Designing a nanobody against a Sulfitobacter sulfotransferase

How can a binder cover an oily surface that is studded with negative charges? That is the problem posed by this site on a sulfotransferase family protein from Sulfitobacter, where helix and loop residues mix alanines, leucines and aromatic rings with acidic side chains. The structures and binding effects described here all come from computation, not experiment.

Target: MTMAPKTILPPEPAGFADFTRDLAADMGKTGWHFHKSTDGPFDRFQVLGERGCGTNVIRKTVQDALNIKRTEALGWKHGVPNMIALPPTFLTICAVRAPQKWAHSLYKRPWHAAPHVQSLGFVDFLRSPWESYVDKLGHFDGVAPRLHPLGEELQWDRHPITGARYENIFAMRNLKHRALLSLPTRGASVVYVSLDAFNAAPEAFLADLSAAFDLAFTEKGYAPVARRMGNRWTAAVETRAPAPDTWAADDITWMNSQLDSEIETALGFAP

Starting nanobody: DVQLVESGGGLVQPGGSLRLSCAASESSIAGYPMAWYRQGPGEQRELVAVITTDDRTNYADSVKGRFTISRDNAKNMVYLLMSNLRPEDTAVYYCNRLFKKPWGQGTQVTVSS

Predicted starting complex, target first:
Amino acid sequence: MTMAPKTILPPEPAGFADFTRDLAADMGKTGWHFHKSTDGPFDRFQVLGERGCGTNVIRKTVQDALNIKRTEALGWKHGVPNMIALPPTFLTICAVRAPQKWAHSLYKRPWHAAPHVQSLGFVDFLRSPWESYVDKLGHFDGVAPRLHPLGEELQWDRHPITGARYENIFAMRNLKHRALLSLPTRGASVVYVSLDAFNAAPEAFLADLSAAFDLAFTEKGYAPVARRMGNRWTAAVETRAPAPDTWAADDITWMNSQLDSEIETALGFAP
Amino acid sequence: DVQLVESGGGLVQPGGSLRLSCAASESSIAGYPMAWYRQGPGEQRELVAVITTDDRTNYADSVKGRFTISRDNAKNMVYLLMSNLRPEDTAVYYCNRLFKKPWGQGTQVTVSS
């Protein structure tokens, strides 16, 4: 059994416990939290979050409804924050999702997963190392296409410090979410939003965001997205076992054993 | 579904003030962000003011500093206090839940000397 890698990280910064307490309270109440470190005006935003957390729909909704321009300057949207600098006018939106729904969605549409990962059945998928590749040039803005990126291993899904593959999708989730929770420490103005809460009340999210960061509404405003955002996922393998209708108890136990309970609690997902 | 009736419009001189009211029935507004929109002659409907469920507000740049949105959840009412009115504020004003349809009849505001 592999222990969580907490023992190799520096101590949490001052104020982190207060931040995570406030975060958990808001995530439990509305499903979103706003941490304002800078005074604005805010002129750029980027949505960060794992596959299956609604990064495209949240980005389009904010882009369409609020007078603020998208940026790619904080790095790959599914990765860890990776920027040269953090302008005080930037707003970061971190999209998250309850872990069981997220993992289920990732199995059904394992974006960027290597063919051998796509071939795994559900039980093995939850327990196997994650490996991904450059499957389509349009998925990786800022990647240098001339270097033959199709079919190459996606280094953005390696552990950013050790270079190791994540031992499973939950190890990947833990690291990436820990990195997203570092944004207040960096002095970022940041939003955390649950995809399920966003879907349940997108107008309330937009109203709260507009008020919190003094963002004017655009003439276009908000309308529900009527069709799937982005490209349709297509398997690189001929057959895949379907996702189960309900998870077996052993799979839920495995997931819970692999999740960082402090991170999940901070995001409002676990007791 | 909530039913919304706007009132309080009228004719007013430039620089004047008006208070619009929005009476909600059938359902409570307490859990929803509420908004005022307006539509001038030959123009598209535009959002002018928003109030969150916890009474925070935001305004279109064209009315910021002159208009104030408020709500009274106990009375199921939304208000728009308009000050220092200008001819370009002439429009039919509508109240609704933010980004929701359908629209009521609205209330006409005309700013003219």

Residues are numbered sequentially along each chain, not by an antibody scheme. Each candidate carries one or more swaps in the binder and is compared with the reference, the best design so far.

Binder Arg56, in CDR2, forms a salt bridge with target Asp208 and rests against Ala211. Is the effect of R56M on affinity positive, negative or null?

Prediction: Positive, and this candidate becomes the reference. Met56 packs against both target residues, and binder Asp54 no longer sits close to the like-charged Asp208. Nonpolar packing and reduced repulsion may together outweigh the lost salt bridge.

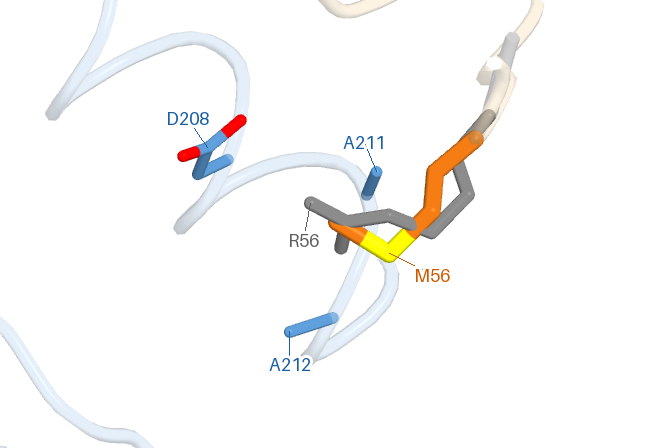
R56M beside target Asp208, Ala211 and Ala212, with the old side chain gray, the new one orange and target residues blue. These views use one predicted model apiece and draw its polar contacts as dashes; only those that persist from model to model count as bonds in the text.

Binder Pro33, in CDR1, lies against target Ala204 and Ala207, Thr57 grazes Ala211, and CDR3's Lys100 pairs with Glu203. How do P33I, T57I and K100E affect binding strength?

Prediction: It falls sharply, with no reliable bound structure, so the reference stands. Glu100 would face another acid where a salt bridge used to be, although any of the swaps could contribute.

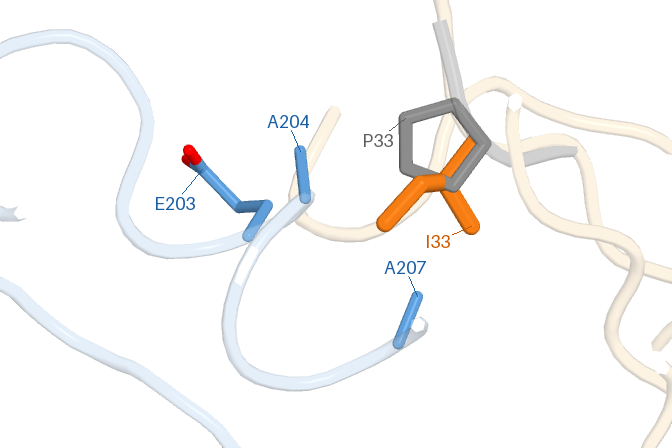
P33I laid onto the earlier pose, near target Glu203, Ala204 and Ala207.

Binder Val50 touches target Phe217, Met56 covers Asp208 and Ala211, and Phe99 nestles among Glu203, Phe217, Gly221 and Tyr222. Are V50F, M56L and F99I likely to make the binder stickier?

Prediction: No, likely much less sticky, and no convincing pose emerges. All three positions stay hydrophobic, which suggests that shape matters as well as oiliness.

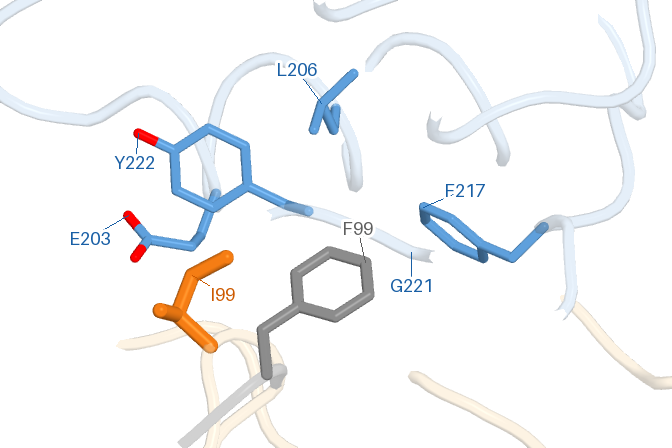
F99I laid onto the earlier pose, among target Glu203, Leu206, Phe217, Gly221 and Tyr222.

In CDR3, binder Leu98 contacts target Ala207, next to Phe99 and its partners Glu203, Phe217, Gly221 and Tyr222. Should we expect L98P with F99Y to boost binding?

Prediction: No, expect a steep decline, with the binder's placement uncertain. Proline may distort the loop, or tyrosine's hydroxyl may fit poorly; this pair cannot tell us which.

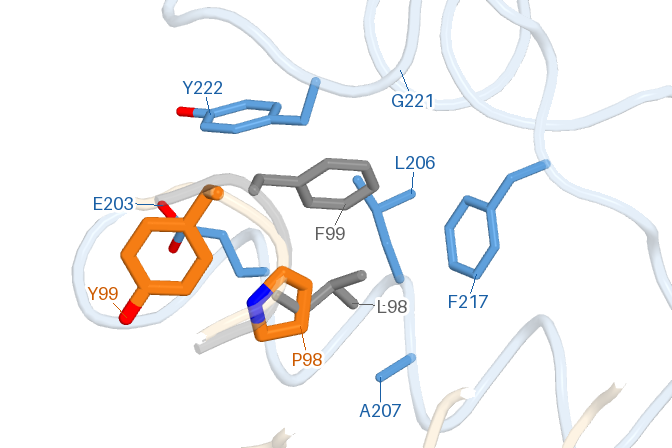
L98P and F99Y laid onto the earlier pose, near target Ala207, Phe217 and Tyr222.

Binder Asp54 and Asp55, in CDR2, make no lasting contact with the target. What consequence do D54G and D55S have for binding?

Prediction: Binding becomes stronger, and both swaps enter the reference. Neither new residue settles against the target, but binder Leu98 now reaches target Phe217, and Phe99 reaches Leu206. Shedding two negative charges plausibly eases the approach to an acidic surface, though a change in loop shape could also help.

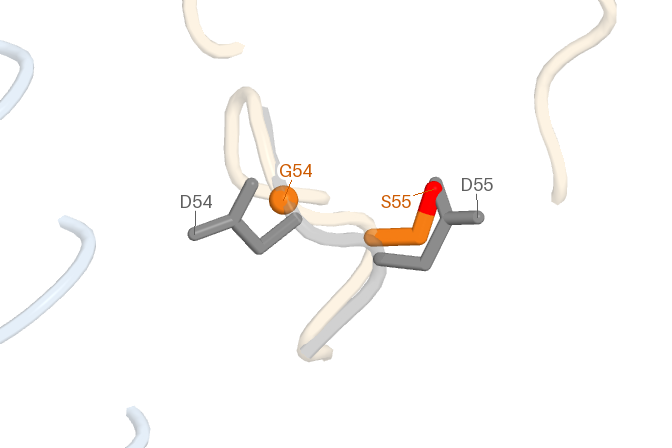
D54G and D55S, with no target residue near enough to draw.

Binder Phe99 now touches target Glu203, Leu206, Phe217, Gly221 and Tyr222. Does F99L alone raise affinity, lower it or leave it unchanged?

Prediction: It lowers affinity greatly, leaving no dependable pose, and the reference keeps Phe99. Here the loss belongs to a single swap. Leucine is hydrophobic too, but probably cannot fill the space that the broad, flat ring occupies.

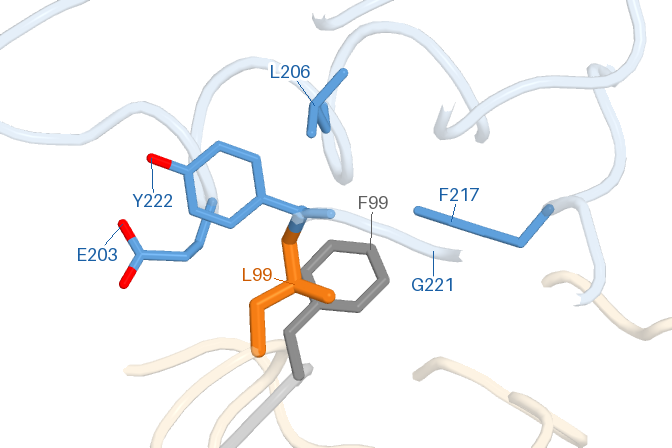
F99L among target Glu203, Leu206, Phe217, Gly221 and Tyr222.

Binder Pro33 rests on target Glu203, Ala204 and Ala207, while Val50 and Phe99 both meet Phe217. What is the impact of P33N, V50I and F99Y on binding strength?

Prediction: It decreases markedly, and the complex cannot be modelled with confidence. Both candidates with Tyr99 lose heavily, hinting that an aromatic ring is not enough, but each carries other swaps. Polar asparagine may also suit the target's alanines poorly.

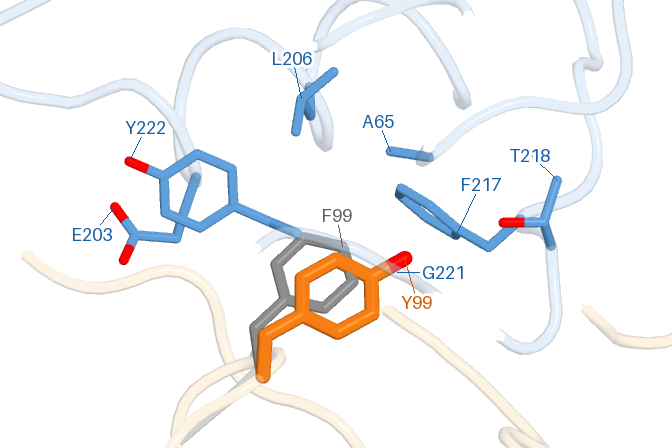
F99Y laid onto the earlier pose, near target Glu203, Leu206, Phe217 and Tyr222.

Binder Pro33 and Phe99 share target Glu203, with the proline also covering two alanines and the ring reaching Phe217 and its neighbors. Is P33I with F99L likely to give a stickier binder?

Prediction: No, likely far less sticky, with no trustworthy pose. F99L is already this damaging alone, so we learn only that Ile33 does not rescue it.

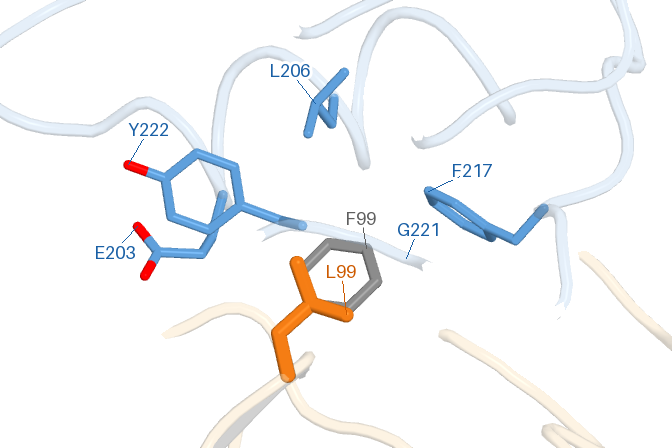
F99L laid onto the earlier pose, near target Leu206, Phe217 and Tyr222.

Binder Met56 lies over target Asp208 and Ala211, and Phe99 sits against the group around Phe217 and Tyr222. Should we expect a boost from M56Y and F99M?

Prediction: No, expect a large drop and no well-defined complex. Flexible methionine may be a poor substitute for the rigid ring, and the separate effect of Tyr56 is unknown.

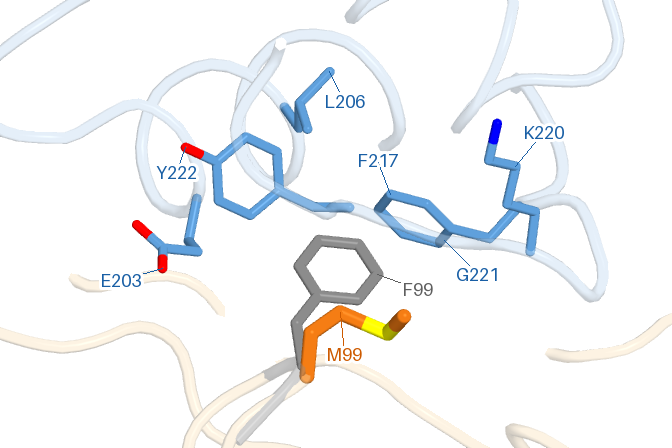
F99M laid onto the earlier pose, near target Leu206, Phe217 and Tyr222.

Binder Ser28, in CDR1, and Thr53, in CDR2, have no steady target partners, while Thr57 just brushes Ala211. What do S28T, T53I and T57S do to binding?

Prediction: Binding becomes stronger, and the reference takes all three. Ile53 lightly touches target Ala204, Ser57 still brushes Ala211, and Thr28 stays clear. Binder Asn58 gains packing against target Ser210, while Phe99 loses Leu206. These small shifts neither explain the gain clearly nor single out one swap.

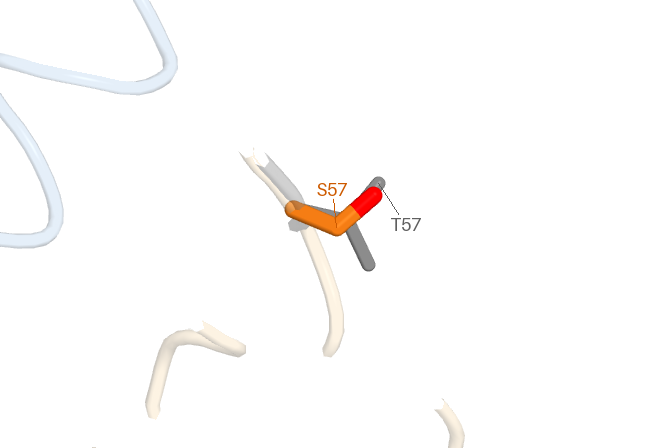
T57S, with no target residue close enough to show.

Binder Pro33 contacts target Glu203, Ala204 and Ala207, Met56 contacts Ala211, and Leu98 spans Ala207 and Phe217. Is the effect of P33I, M56L and L98I on affinity positive, negative or null?

Prediction: Strongly negative, with no credible pose, so the reference is unchanged. Keeping Phe99 evidently does not suffice. The newly placed branches may crowd the target's helix, but no one swap can be blamed.

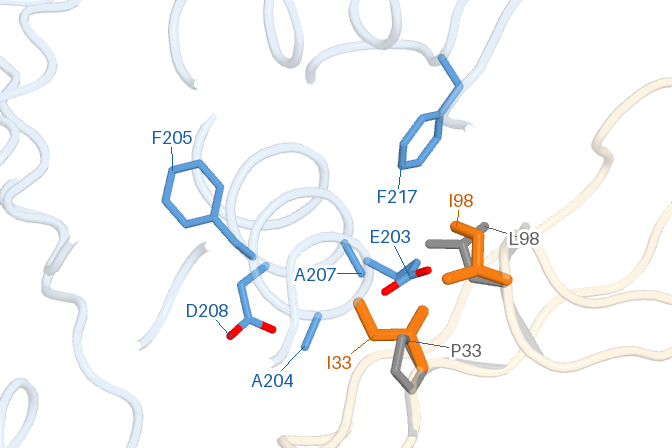
P33I and L98I laid onto the earlier pose, near target Ala204, Ala207 and Phe217.

Binder Thr28 and Lys101 lack steady target contacts, and Ser57 only skims Ala211. How does binding strength respond to T28S, S57T and K101D?

Prediction: It drops steeply, and the binder finds no secure placement. Two swaps merely restore residues present in earlier references, so suspicion falls on K101D, which adds negative charge against an acidic site. That remains an inference, since it is not tested alone.

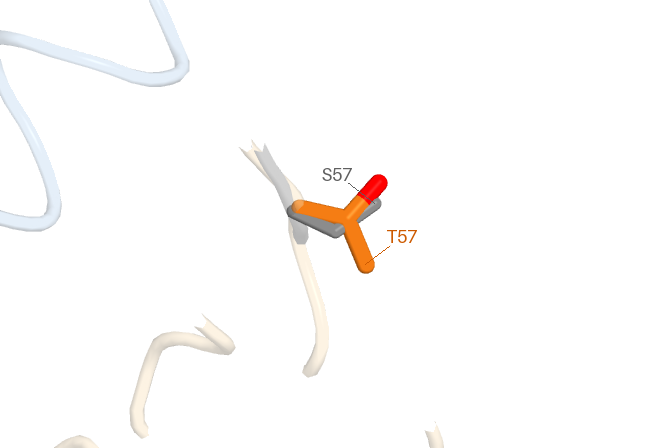
S57T laid onto the earlier pose, with no target residue within drawing range.

Binder Leu98 touches target Ala207 and Phe217, Phe99 meets Glu203, Phe217, Gly221 and Tyr222, and Lys100 forms a salt bridge with Glu203. Are L98F, F99A and K100M likely to make the binder stickier?

Prediction: No, likely much less sticky, with no reliable pose. The swaps remove both the ring at 99 and the charge at 100, and a ring at 98 apparently cannot compensate.

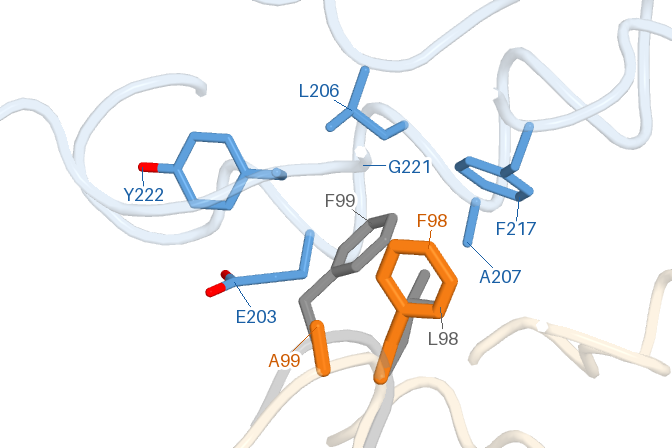
L98F and F99A laid onto the earlier pose, near target Ala207, Phe217 and Tyr222.

Binder Thr52, in CDR2, sits against target Ala207 and Asp208. Should we expect T52A to boost binding?

Prediction: No, expect a large decline, and the reference keeps Thr52. Ala52 still touches Ala207 but no longer reaches Asp208. Threonine's extra bulk, and perhaps its hydroxyl, seems to be needed against this helix.

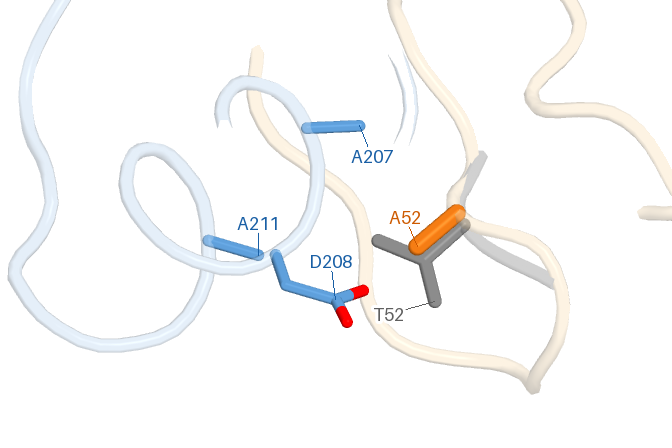
T52A beside target Ala207, Asp208 and Ala211.

The best design overall carries S28T, T53I, D54G, D55S, R56M and T57S. It is predicted to bind far better than the start, through a confidently modelled interface.

Final nanobody: DVQLVESGGGLVQPGGSLRLSCAASESTIAGYPMAWYRQGPGEQRELVAVITIGSMSNYADSVKGRFTISRDNAKNMVYLLMSNLRPEDTAVYYCNRLFKKPWGQGTQVTVSS

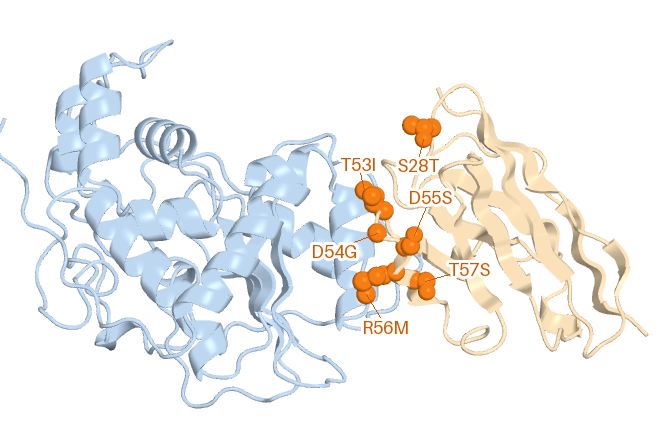
The final complex, with the target pale blue, the binder pale orange and the changed side chains as orange spheres.

What does this target want? The predictions favor a closely fitted nonpolar center. Binder Phe99 joins Leu47, Val50 and Leu98 around target Phe217, while compact Pro33 and Thr52 lie against the helix at Ala207. Single swaps support phenylalanine at 99 and threonine at 52; the case for Pro33, Val50 and Leu98 rests on combined swaps. At 56, methionine over target Ala211 is preferred to arginine.

Polar contacts complete the modelled interface. Binder Lys100 pairs with target Glu203 and Lys64 with Asp214, while Asn58 hydrogen-bonds to Ser210 and the backbone of Leu215, though positions 58 and 64 are never varied. The predictions favor neutral residues at 54 and 55, and they argue against shrinking Thr52, replacing Phe99 and, more tentatively, putting acids at 100 or 101.